# Reading an antibody interface one side chain at a time

The target is a bacterial response regulatory domain-containing protein, and the binder is an antibody Fv.

Target sequence: MEKALSTGIERILFVDDEMLLVTLGKQMLEPLGYEVTTRTSSIEALELFKAHPNRFDLVMTDMTMPNLPGDELALKIAEIRPGIPVILCTGFSHKITEEKAKEMGINAFLLKPILKGVMAETVRRVLDEKD

Starting design: VH: QVQLQQSGPGLVKPSGTLSLTCAVSGASSRRYLYWSWVRQSPGRGLEWIGGIRSDGDTLYSPSLKSRVTMSVDQPKNQFSLHLTSVTAADTAVYYCARRYANSTYWGQGTLVTVSS VL: DIQLTQSPSSLSVSVGDRVTITCRASQAIGLVLAWYQQKPGKAPKLLLYAASRLLSGVPSRFSGSGSGTDFTLTISSLQPEDFATYYCQHQKAKGFFGGGTKVEIK

Predicted structure:
Amino acid sequence: MEKALSTGIERILFVDDEMLLVTLGKQMLEPLGYEVTTRTSSIEALELFKAHPNRFDLVMTDMTMPNLPGDELALKIAEIRPGIPVILCTGFSHKITEEKAKEMGINAFLLKPILKGVMAETVRRVLDEKD
Amino acid sequence: QVQLQQSGPGLVKPSGTLSLTCAVSGASSRRYLYWSWVRQSPGRGLEWIGGIRSDGDTLYSPSLKSRVTMSVDQPKNQFSLHLTSVTAADTAVYYCARRYANSTYWGQGTLVTVSS
Amino acid sequence: DIQLTQSPSSLSVSVGDRVTITCRASQAIGLVLAWYQQKPGKAPKLLLYAASRLLSGVPSRFSGSGSGTDFTLTISSLQPEDFATYYCQHQKAKGFFGGGTKVEIK
């Protein structure tokens, strides 16, 4: 029996300033059952979240984006809705300890290039965590 | 352990309103939660009626959409089903169900008979 | 909206037989399919989720496969306690069920 990927029904806001990457993220997540909304502007993502603070169950964001980087986006989103899970996608970074990431509302990191299996397990784990 | 306890009348008159409540105990407060109602009439399979997310967002089966409403009472950890204008075709065992991660927990079932 | 078609609608089988039940979705649903077992007078019991992942406590003789539109539940060696009706479900917010497959022990 081949290992199956984890699935879900949660609503995900996926933010990356590169159109190809938001398209790939949506294509990876939707066959697993998630409802995916994409934005290529962190500012637009923040405005969407302000307008609909309860629409999403998870935020996935790229770290490096113009105007508002992903870690700052995560902070602003956590101010609006404390406790919302946030996954930060990054190329290679060790600037933030796990403890500091939790204080900033970042629940997990995904290293680029993002592998579908790793993403599926990380998303399921973060959504299943208490608190 | 998570427990779903159903309550409500088992006999409803035609043209009346079927009303059921499902109470949940043992549940964590911070996880994404989705509640649904499913029914099973004699000689038929399982039929999804509708569901409600913890933020109040509702989804209803197209065949029942005009007659069904659902609600959540977050403080009491309860959710309810109302089905109006019932006929004998609505006689069924009604189940509440709660999705938690990839698992689904079921109530014990309530037989509701629509009879004059 | 998704329609799920199960086949066959019923089976008469013997203890020890290999049982295969299929579920076909009207459009691609990825891996988002669950299988349930229901015995008379009882609530459905979840066996598999994500097409092939067994719930804890479900016997290993049960297995699932498929993705996209075509899915299969297999019981490798039927046991007397496996007499039941089996349902597939699109495990989404709109959680539509297949029509069911009644497995009768001959």
């Amino acid at each position: 029996m081949e290992k199956a990927l984890s699935t879900g029904i949660e609503r995900i806001l996926f933010v990356d300033d590169e159109m190809l990457l938001v398209t790939l993220g949506k294509q990876m997540l939707e066959p697993l059952g998630y409802e995916v909304t994409t934005r290529t502007s962190s500012i637009e993502a923040l405005e969407l979240f302000k307008a609909h603070p309860n629409r999403f169950d998870l935020v996935m964001t790229d770290m490096t984006m113009p105007n508002l980087p992903g870690d700052e986006l995560a902070l602003k989103i956590a101010e609006i809705r404390p406790g919302i899970p946030v996954i930060l996608c990054t190329g290679f970074s060790h600037k933030i300890t796990e403890e500091k990431a939790k204080e900033m509302g970042i629940n997990a990191f995904l290293l680029k290039p993002i592998l579908k299996g790793v993403m599926a397990e990380t998303v399921r784990r973060v959504l299943d965590e208490k608190d | 352990q998570v427990q779903l306890q159903q309550s409500g009348p088992g006999l409803v008159k035609p043209s009346g309103t079927l009303s059921l409540t499902c109470a949940v105990s043992g549940a964590s407060s911070r996880r994404y939660l989705y509640w649904s109602w499913v029914r099973q009439s004699p000689g038929r399979g399982l039929e999804w009626i509708g569901g409600i997310r913890s933020d109040g967002d509702t989804l209803y089966s197209p065949s029942l959409k005009s007659r069904v409403t659902m609600s959540v009472d977050q403080p009491k950890n309860q959710f309810s089903l109302h089905l109006t204008s019932v006929t004998a075709a609505d006689t069924a065992v009604y189940y509440c169900a709660r999705r938690y991660a990839n698992s689904t927990y079921w109530g014990q079932g309530t037989l509701v008979t629509v009879s004059s | 909206d998704i329609q799920l078609t199960q086949s066959p609608s019923s089976l008469s089988v013997s203890v020890g037989d290999r049982v295969t039940i299929t579920c076909r979705a009207s459009q691609a649903i990825g891996l988002v399919l669950a299988w349930y077992q229901q015995k008379p007078g009882k609530a459905p019991k979840l066996l598999l989720y994500a097409a092939s992942r067994l719930l804890s406590g479900v016997p290993s003789r049960f297995s699932g496969s498929g993705s996209g539109t075509d899915f299969t539940l297999t019981i490798s060696s039927l046991q007397p306690e496996d007499f039941a009706t089996y349902y597939c479900q699109h495990q989404k917010a709109k959680g539509f069920f297949g029509g069911g497959t009644k497995v009768e022990i001959k």

Numbering runs sequentially along each chain, and binder residues are marked heavy or light. All structures and binding effects here are computed estimates that only experiments could confirm.

The starting design sits over a loop near the target's N-terminus. Heavy Y32, Y34 and R99 gather around target I9, while heavy N102 hydrogen-bonds to target T7. Heavy R53 and D55 form salt bridges with target strand residues E35 and R11, respectively. The light chain lies along target A4 to T7 and P31 to G33.

## The charged residues of CDR-H2 and CDR-H1

Problem: Would a variant with R to M at heavy position 53 and D to E at heavy position 55 be a stronger or a weaker candidate for binding?

Solution: Much weaker, by prediction, so the start remains the running best. Heavy R53 pairs with target E35 and hydrogen-bonds to the target I9 backbone, while heavy D55 pairs with target R11. The variant has no reliable pose. Methionine cannot form a salt bridge and glutamate lengthens the acid's reach, so either could be responsible.

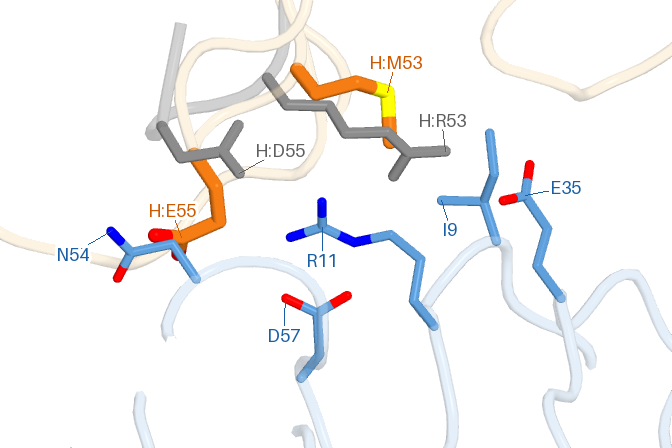
Heavy R53M and D55E near target I9, R11 and E35, with old side chains gray, new ones orange and target residues blue. Each close-up shows one of several predicted models, with close polar atoms joined by dashes; the discussion ignores those that don't recur across predictions.

Problem: Is a variant with R to K at heavy position 30 and R to N at heavy position 31 predicted to strengthen or weaken binding?

Solution: Predicted to weaken it greatly. Heavy R30 has no lasting contact, and heavy R31 only grazes target L127, E129 and K130. Such faint contacts do not explain why the variant's placement becomes uncertain.

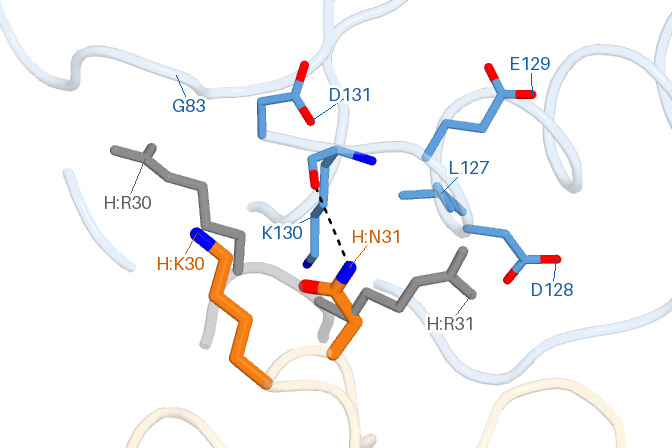
Heavy R30K and R31N beside target G83 and L127 to D131.

## CDR-H3 and the surrounding loops

Problem: Can A to S at heavy position 101 be regarded as beneficial for engaging the target?

Solution: Yes, it is predicted to help, and it joins the running best. Alanine only brushes target R124 and D128, whereas serine hydrogen-bonds to both. Heavy Y100 also gains a hydrogen bond to the target D128 backbone. A small hydroxyl seems well suited to this charged stretch of helix.

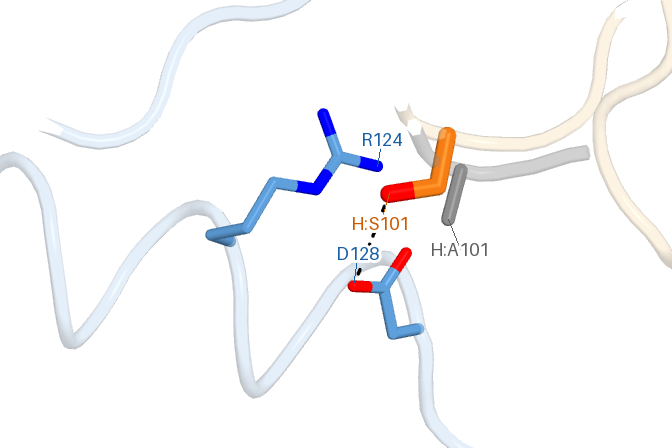
Heavy A101S with target R124 and D128.

Problem: Does a variant with R to Q at heavy position 53 and S to R at heavy position 101 bind more tightly or more loosely than the running best?

Solution: Far more loosely, the prediction says. No trustworthy pose emerges. Glutamine lacks the charge that pairs heavy R53 with target E35, and arginine brings bulk and positive charge to where serine bonds with target R124. Either could do harm.

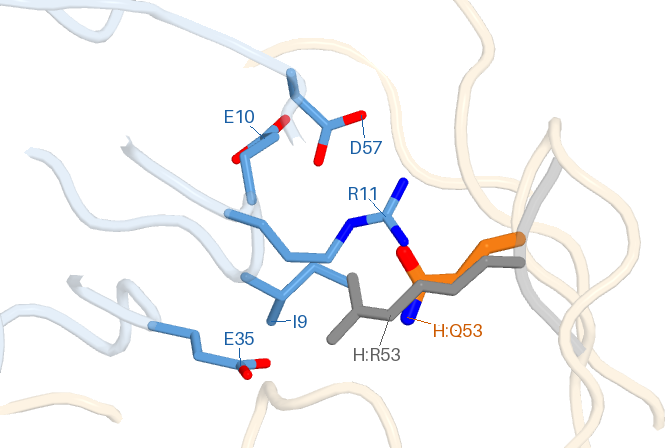
Heavy R53Q with target I9, E10, R11 and E35.

Problem: Is binding enhanced by G to K at light position 30 together with A to N at light position 93?

Solution: No, predicted binding is sharply diminished. Light G30 just reaches target P31, and light A93 skims target I9 and E35. The variant cannot be placed with confidence. Larger side chains may crowd these edges, though the contacts do not establish that.

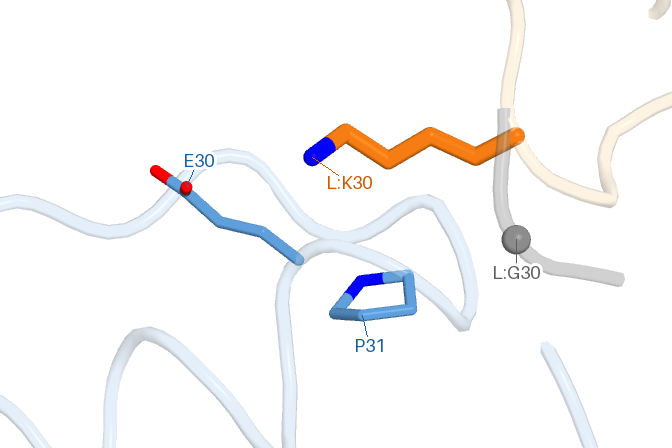
Light G30K beside target E30 and P31.

Problem: How would binding shift if the binder took on N to K at heavy position 102?

Solution: It is expected to weaken greatly. Heavy N102 hydrogen-bonds to target T7, including its backbone, and with lysine there is no dependable pose. A long, charged chain is probably a poor substitute for a compact amide that both donates and accepts hydrogen bonds.

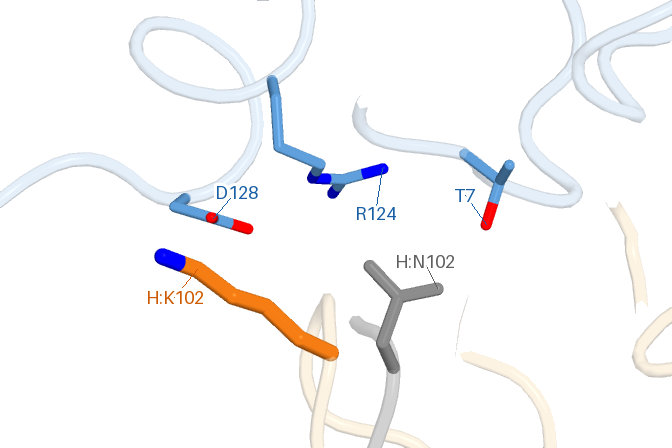
Heavy N102K with target T7, R124 and D128.

Problem: Would R to N at heavy position 53, with S to F at heavy position 101, make a stronger or a weaker candidate?

Solution: Much weaker, the modelling suggests, and the pose is unresolved. Asparagine is short and uncharged, so it cannot reproduce the salt bridge to target E35. Phenylalanine has no hydroxyl for target R124 and D128. The two effects cannot be separated.

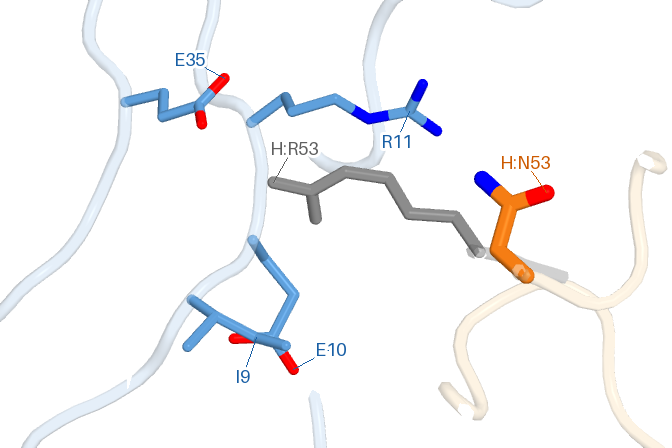
Heavy R53N with target I9, E10, R11 and E35.

## Around target T7

Problem: Is R to G at heavy position 30, with A to G at light position 50, predicted to strengthen or weaken binding?

Solution: Neither; predicted binding stays about the same, and the running best is unchanged. Heavy position 30 gives up a glancing contact with target K130, and light position 50 loosens its packing on target T7. Neither side chain appears essential in this design.

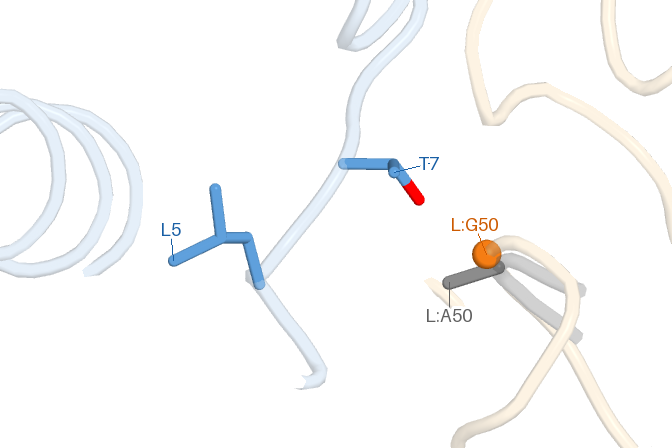
Light A50G near target L5 and T7.

Problem: Can N to D at heavy position 102 be regarded as beneficial?

Solution: No, it is predicted to be highly detrimental. The hydrogen-bonded arrangement at target T7 gives way to an uncertain pose. Aspartate matches asparagine in size, so the likely trouble is its charge or the loss of the amide's hydrogen-bond donor.

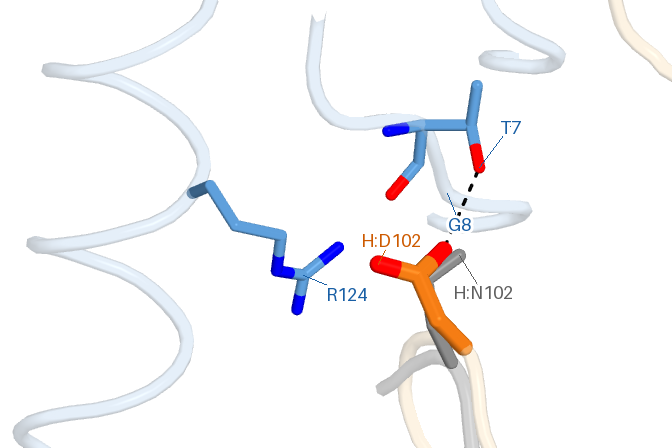
Heavy N102D with target T7, G8 and R124.

Problem: Does a variant with Y to F at heavy position 100 and V to P at light position 32 bind more tightly or more loosely than the running best?

Solution: More tightly, by prediction, and both changes are carried forward. Heavy F100 packs against target D128, where tyrosine made a backbone hydrogen bond. Light P32 rests on target L32 and G33, as valine did. Proline may stiffen its loop, but the contacts neither explain the gain nor assign it to one change.

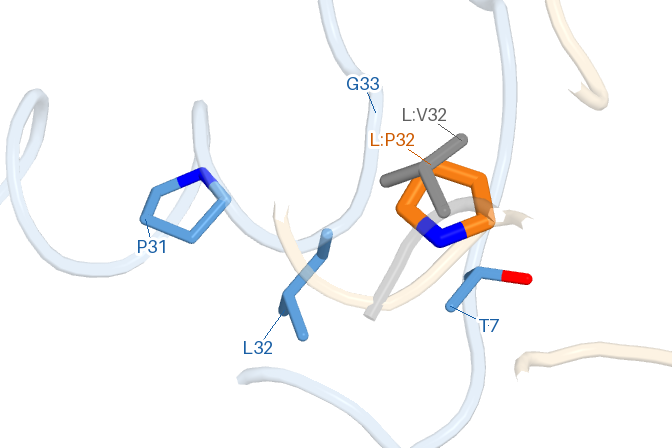
Light V32P with target T7, P31, L32 and G33.

Problem: On this new running best, is binding enhanced by N to D at heavy position 102?

Solution: No, the computed binding is again greatly diminished. This time there is a pose to inspect, and aspartate loses the hydrogen bonds to target T7. Heavy R31 also lets go of target G83 and D131. A new salt bridge between heavy R30 and target D128 evidently does not compensate.

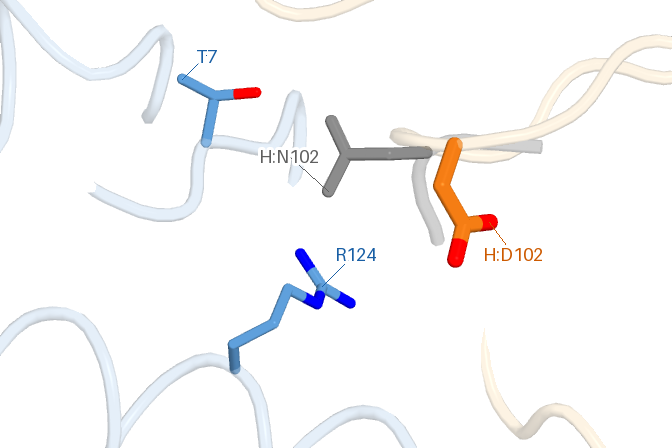
Heavy N102D with target T7 and R124.

Problem: How would binding shift with F to Y at heavy position 100 and N to R at heavy position 102?

Solution: It would likely weaken a great deal, according to the prediction. Heavy Y100 loses the packing on target D128, and heavy R102 trades the bonds to target T7 for passing contact with target S6, R124 and D128. Tyrosine served in earlier designs, so suspicion falls on arginine, another charged replacement at this position.

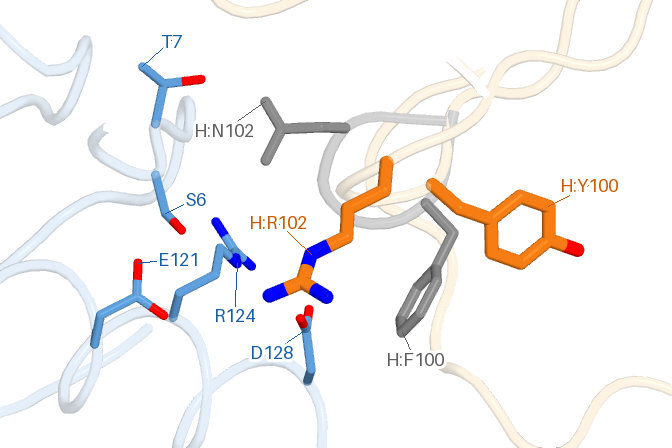
Heavy F100Y and N102R near target S6, T7, R124 and D128.

## CDR-H1 and the light-chain edge

Problem: Would Y to L at heavy position 32, with R to A at heavy position 99, make a stronger or a weaker candidate?

Solution: Far weaker, in the computed comparison. Heavy Y32 hydrogen-bonds to the target D57 backbone and packs on target D57, P85 and L127, whereas leucine merely grazes target D57 and R81. Heavy A99 loses arginine's packing on target I9. Both smaller side chains give up contact, so both may contribute.

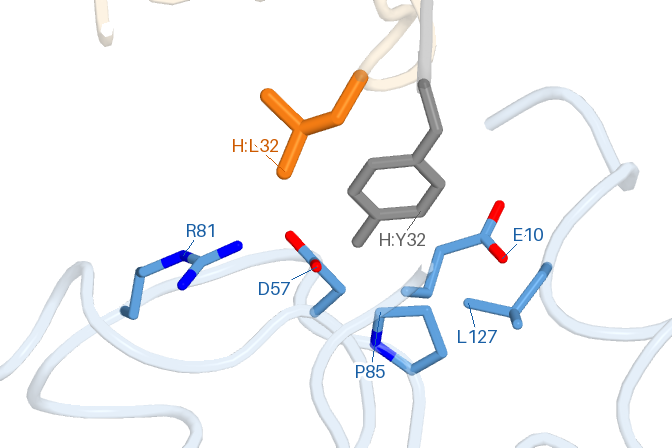
Heavy Y32L with target D57, R81, P85 and L127.

Problem: Is R to S at light position 53, with K to G at light position 92, predicted to strengthen or weaken binding?

Solution: Predicted to strengthen it, and both changes enter the running best. Light S53 retains only a trace of arginine's packing on target A4. Light G92 leaves target G33 and just brushes target I9. Heavy R30 gains packing on target K130, but heavy R99's packing on target I9 goes, as do hydrogen bonds from heavy S101 to target R124 and heavy N102 to target T7. These contacts do not explain the gain; shedding long, positive side chains may let the binder settle differently.

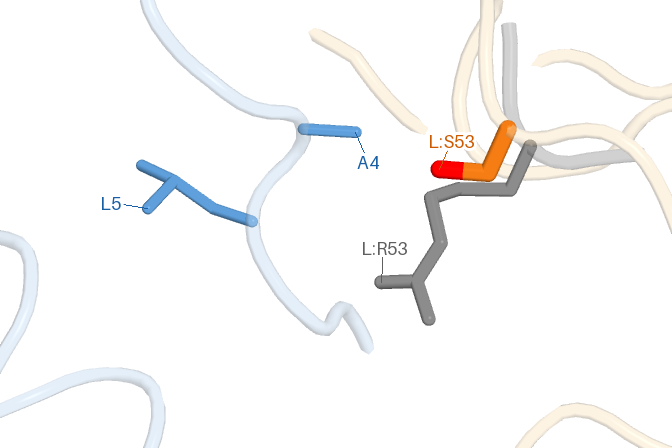
Light R53S beside target A4 and L5.

Problem: Can R to L at heavy position 31 be regarded as beneficial?

Solution: No, its predicted effect is severely detrimental. By now heavy R31 hydrogen-bonds to the backbones of target G83, V126 and E129 and packs on target P85 and D131. Leucine only skims target L127 to E129, and heavy R30 and Y32 lose backbone hydrogen bonds too. Arginine's long reach and hydrogen-bond donors appear to anchor the whole loop.

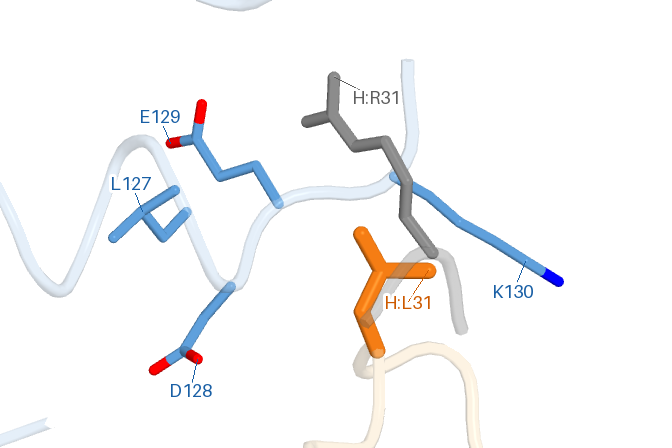
Heavy R31L near target L127 to K130, with the old binder laid onto the new pose.

Problem: Does a variant with L to Y at heavy position 59 and P to L at light position 32 bind more tightly or more loosely than the running best?

Solution: Much more loosely, as modelled. Heavy Y59 gains a hydrogen bond to target E35, where leucine had no stable contact. Light L32 keeps proline's packing on target T7 and L32 and adds target G33. However, light L31 loses its backbone-to-backbone hydrogen bond with target P31, so the added bulk may displace the loop.

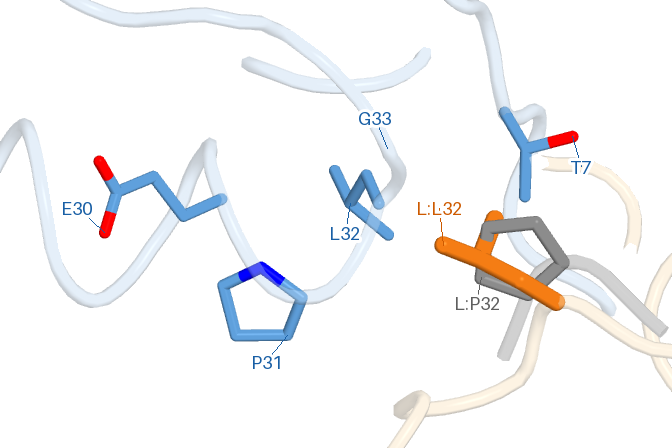
Light P32L with target T7 and E30 to G33.

Problem: Is binding enhanced by Y to G at heavy position 32 together with P to L at light position 32?

Solution: No, it is predicted to fall steeply. Glycine gives up tyrosine's hydrogen bond and packing, leaving faint contact with target E10 and D57. Light L32 again adds target G33, but light L31 comes off target L5, and heavy R30 and F100 lose their hold on target D128. The missing ring is a plausible cause, though leucine may share the blame.

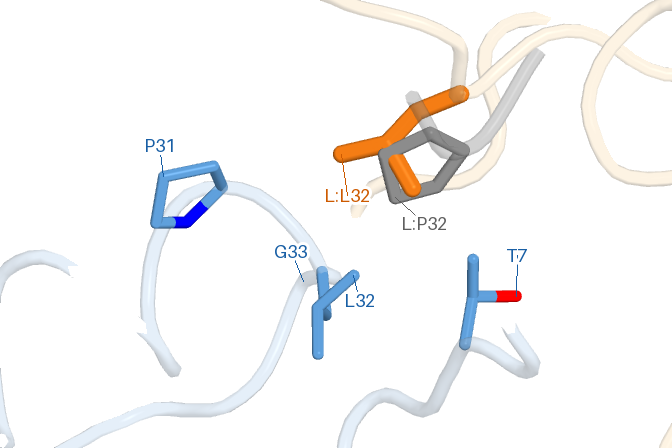
Light P32L with target T7, P31, L32 and G33.

## The whole interface

The best design carries heavy Y100F and A101S with light V32P, R53S and K92G. Its predicted binding is far better than the start's, and its interface is modelled with confidence.

Final design: VH: QVQLQQSGPGLVKPSGTLSLTCAVSGASSRRYLYWSWVRQSPGRGLEWIGGIRSDGDTLYSPSLKSRVTMSVDQPKNQFSLHLTSVTAADTAVYYCARRFSNSTYWGQGTLVTVSS VL: DIQLTQSPSSLSVSVGDRVTITCRASQAIGLPLAWYQQKPGKAPKLLLYAASSLLSGVPSRFSGSGSGTDFTLTISSLQPEDFATYYCQHQGAKGFFGGGTKVEIK

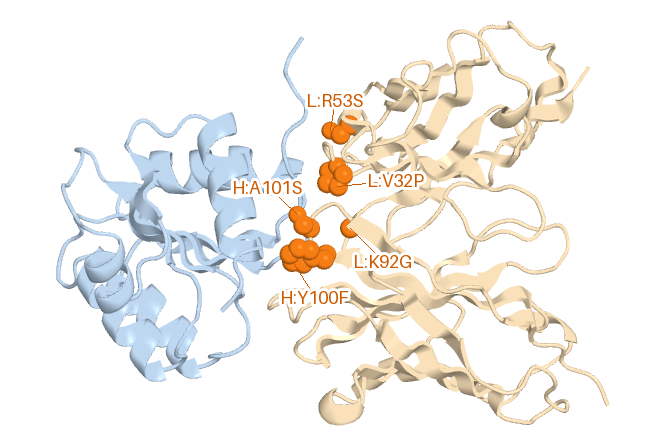
The final complex, with the target pale blue, the binder pale orange and side chains that differ from the start as orange spheres.

What does this target want? The predictions favor arginine at heavy 31, reaching the backbone around target G83, V126 and E129, and a small hydroxyl at heavy 101 for target D128. Single changes support both. They also favor keeping asparagine at heavy 102 over a charged residue, although it has no steady contact in the final design.

Evidence from paired changes is less direct. It favors tyrosine at heavy 32 against target D57, P85 and L127, and the salt bridges from heavy R53 and D55 to target E35 and R11. Phenylalanine at heavy 100 with proline at light 32 fares well, as do small residues at light 53 and 92 together.

Above all, the predictions argue against a hydrophobic replacement at heavy 31 or a charge at heavy 102. They also caution against neutralizing heavy 53, shrinking heavy 32, or adding bulk at heavy 101 and light 30, 32 or 93.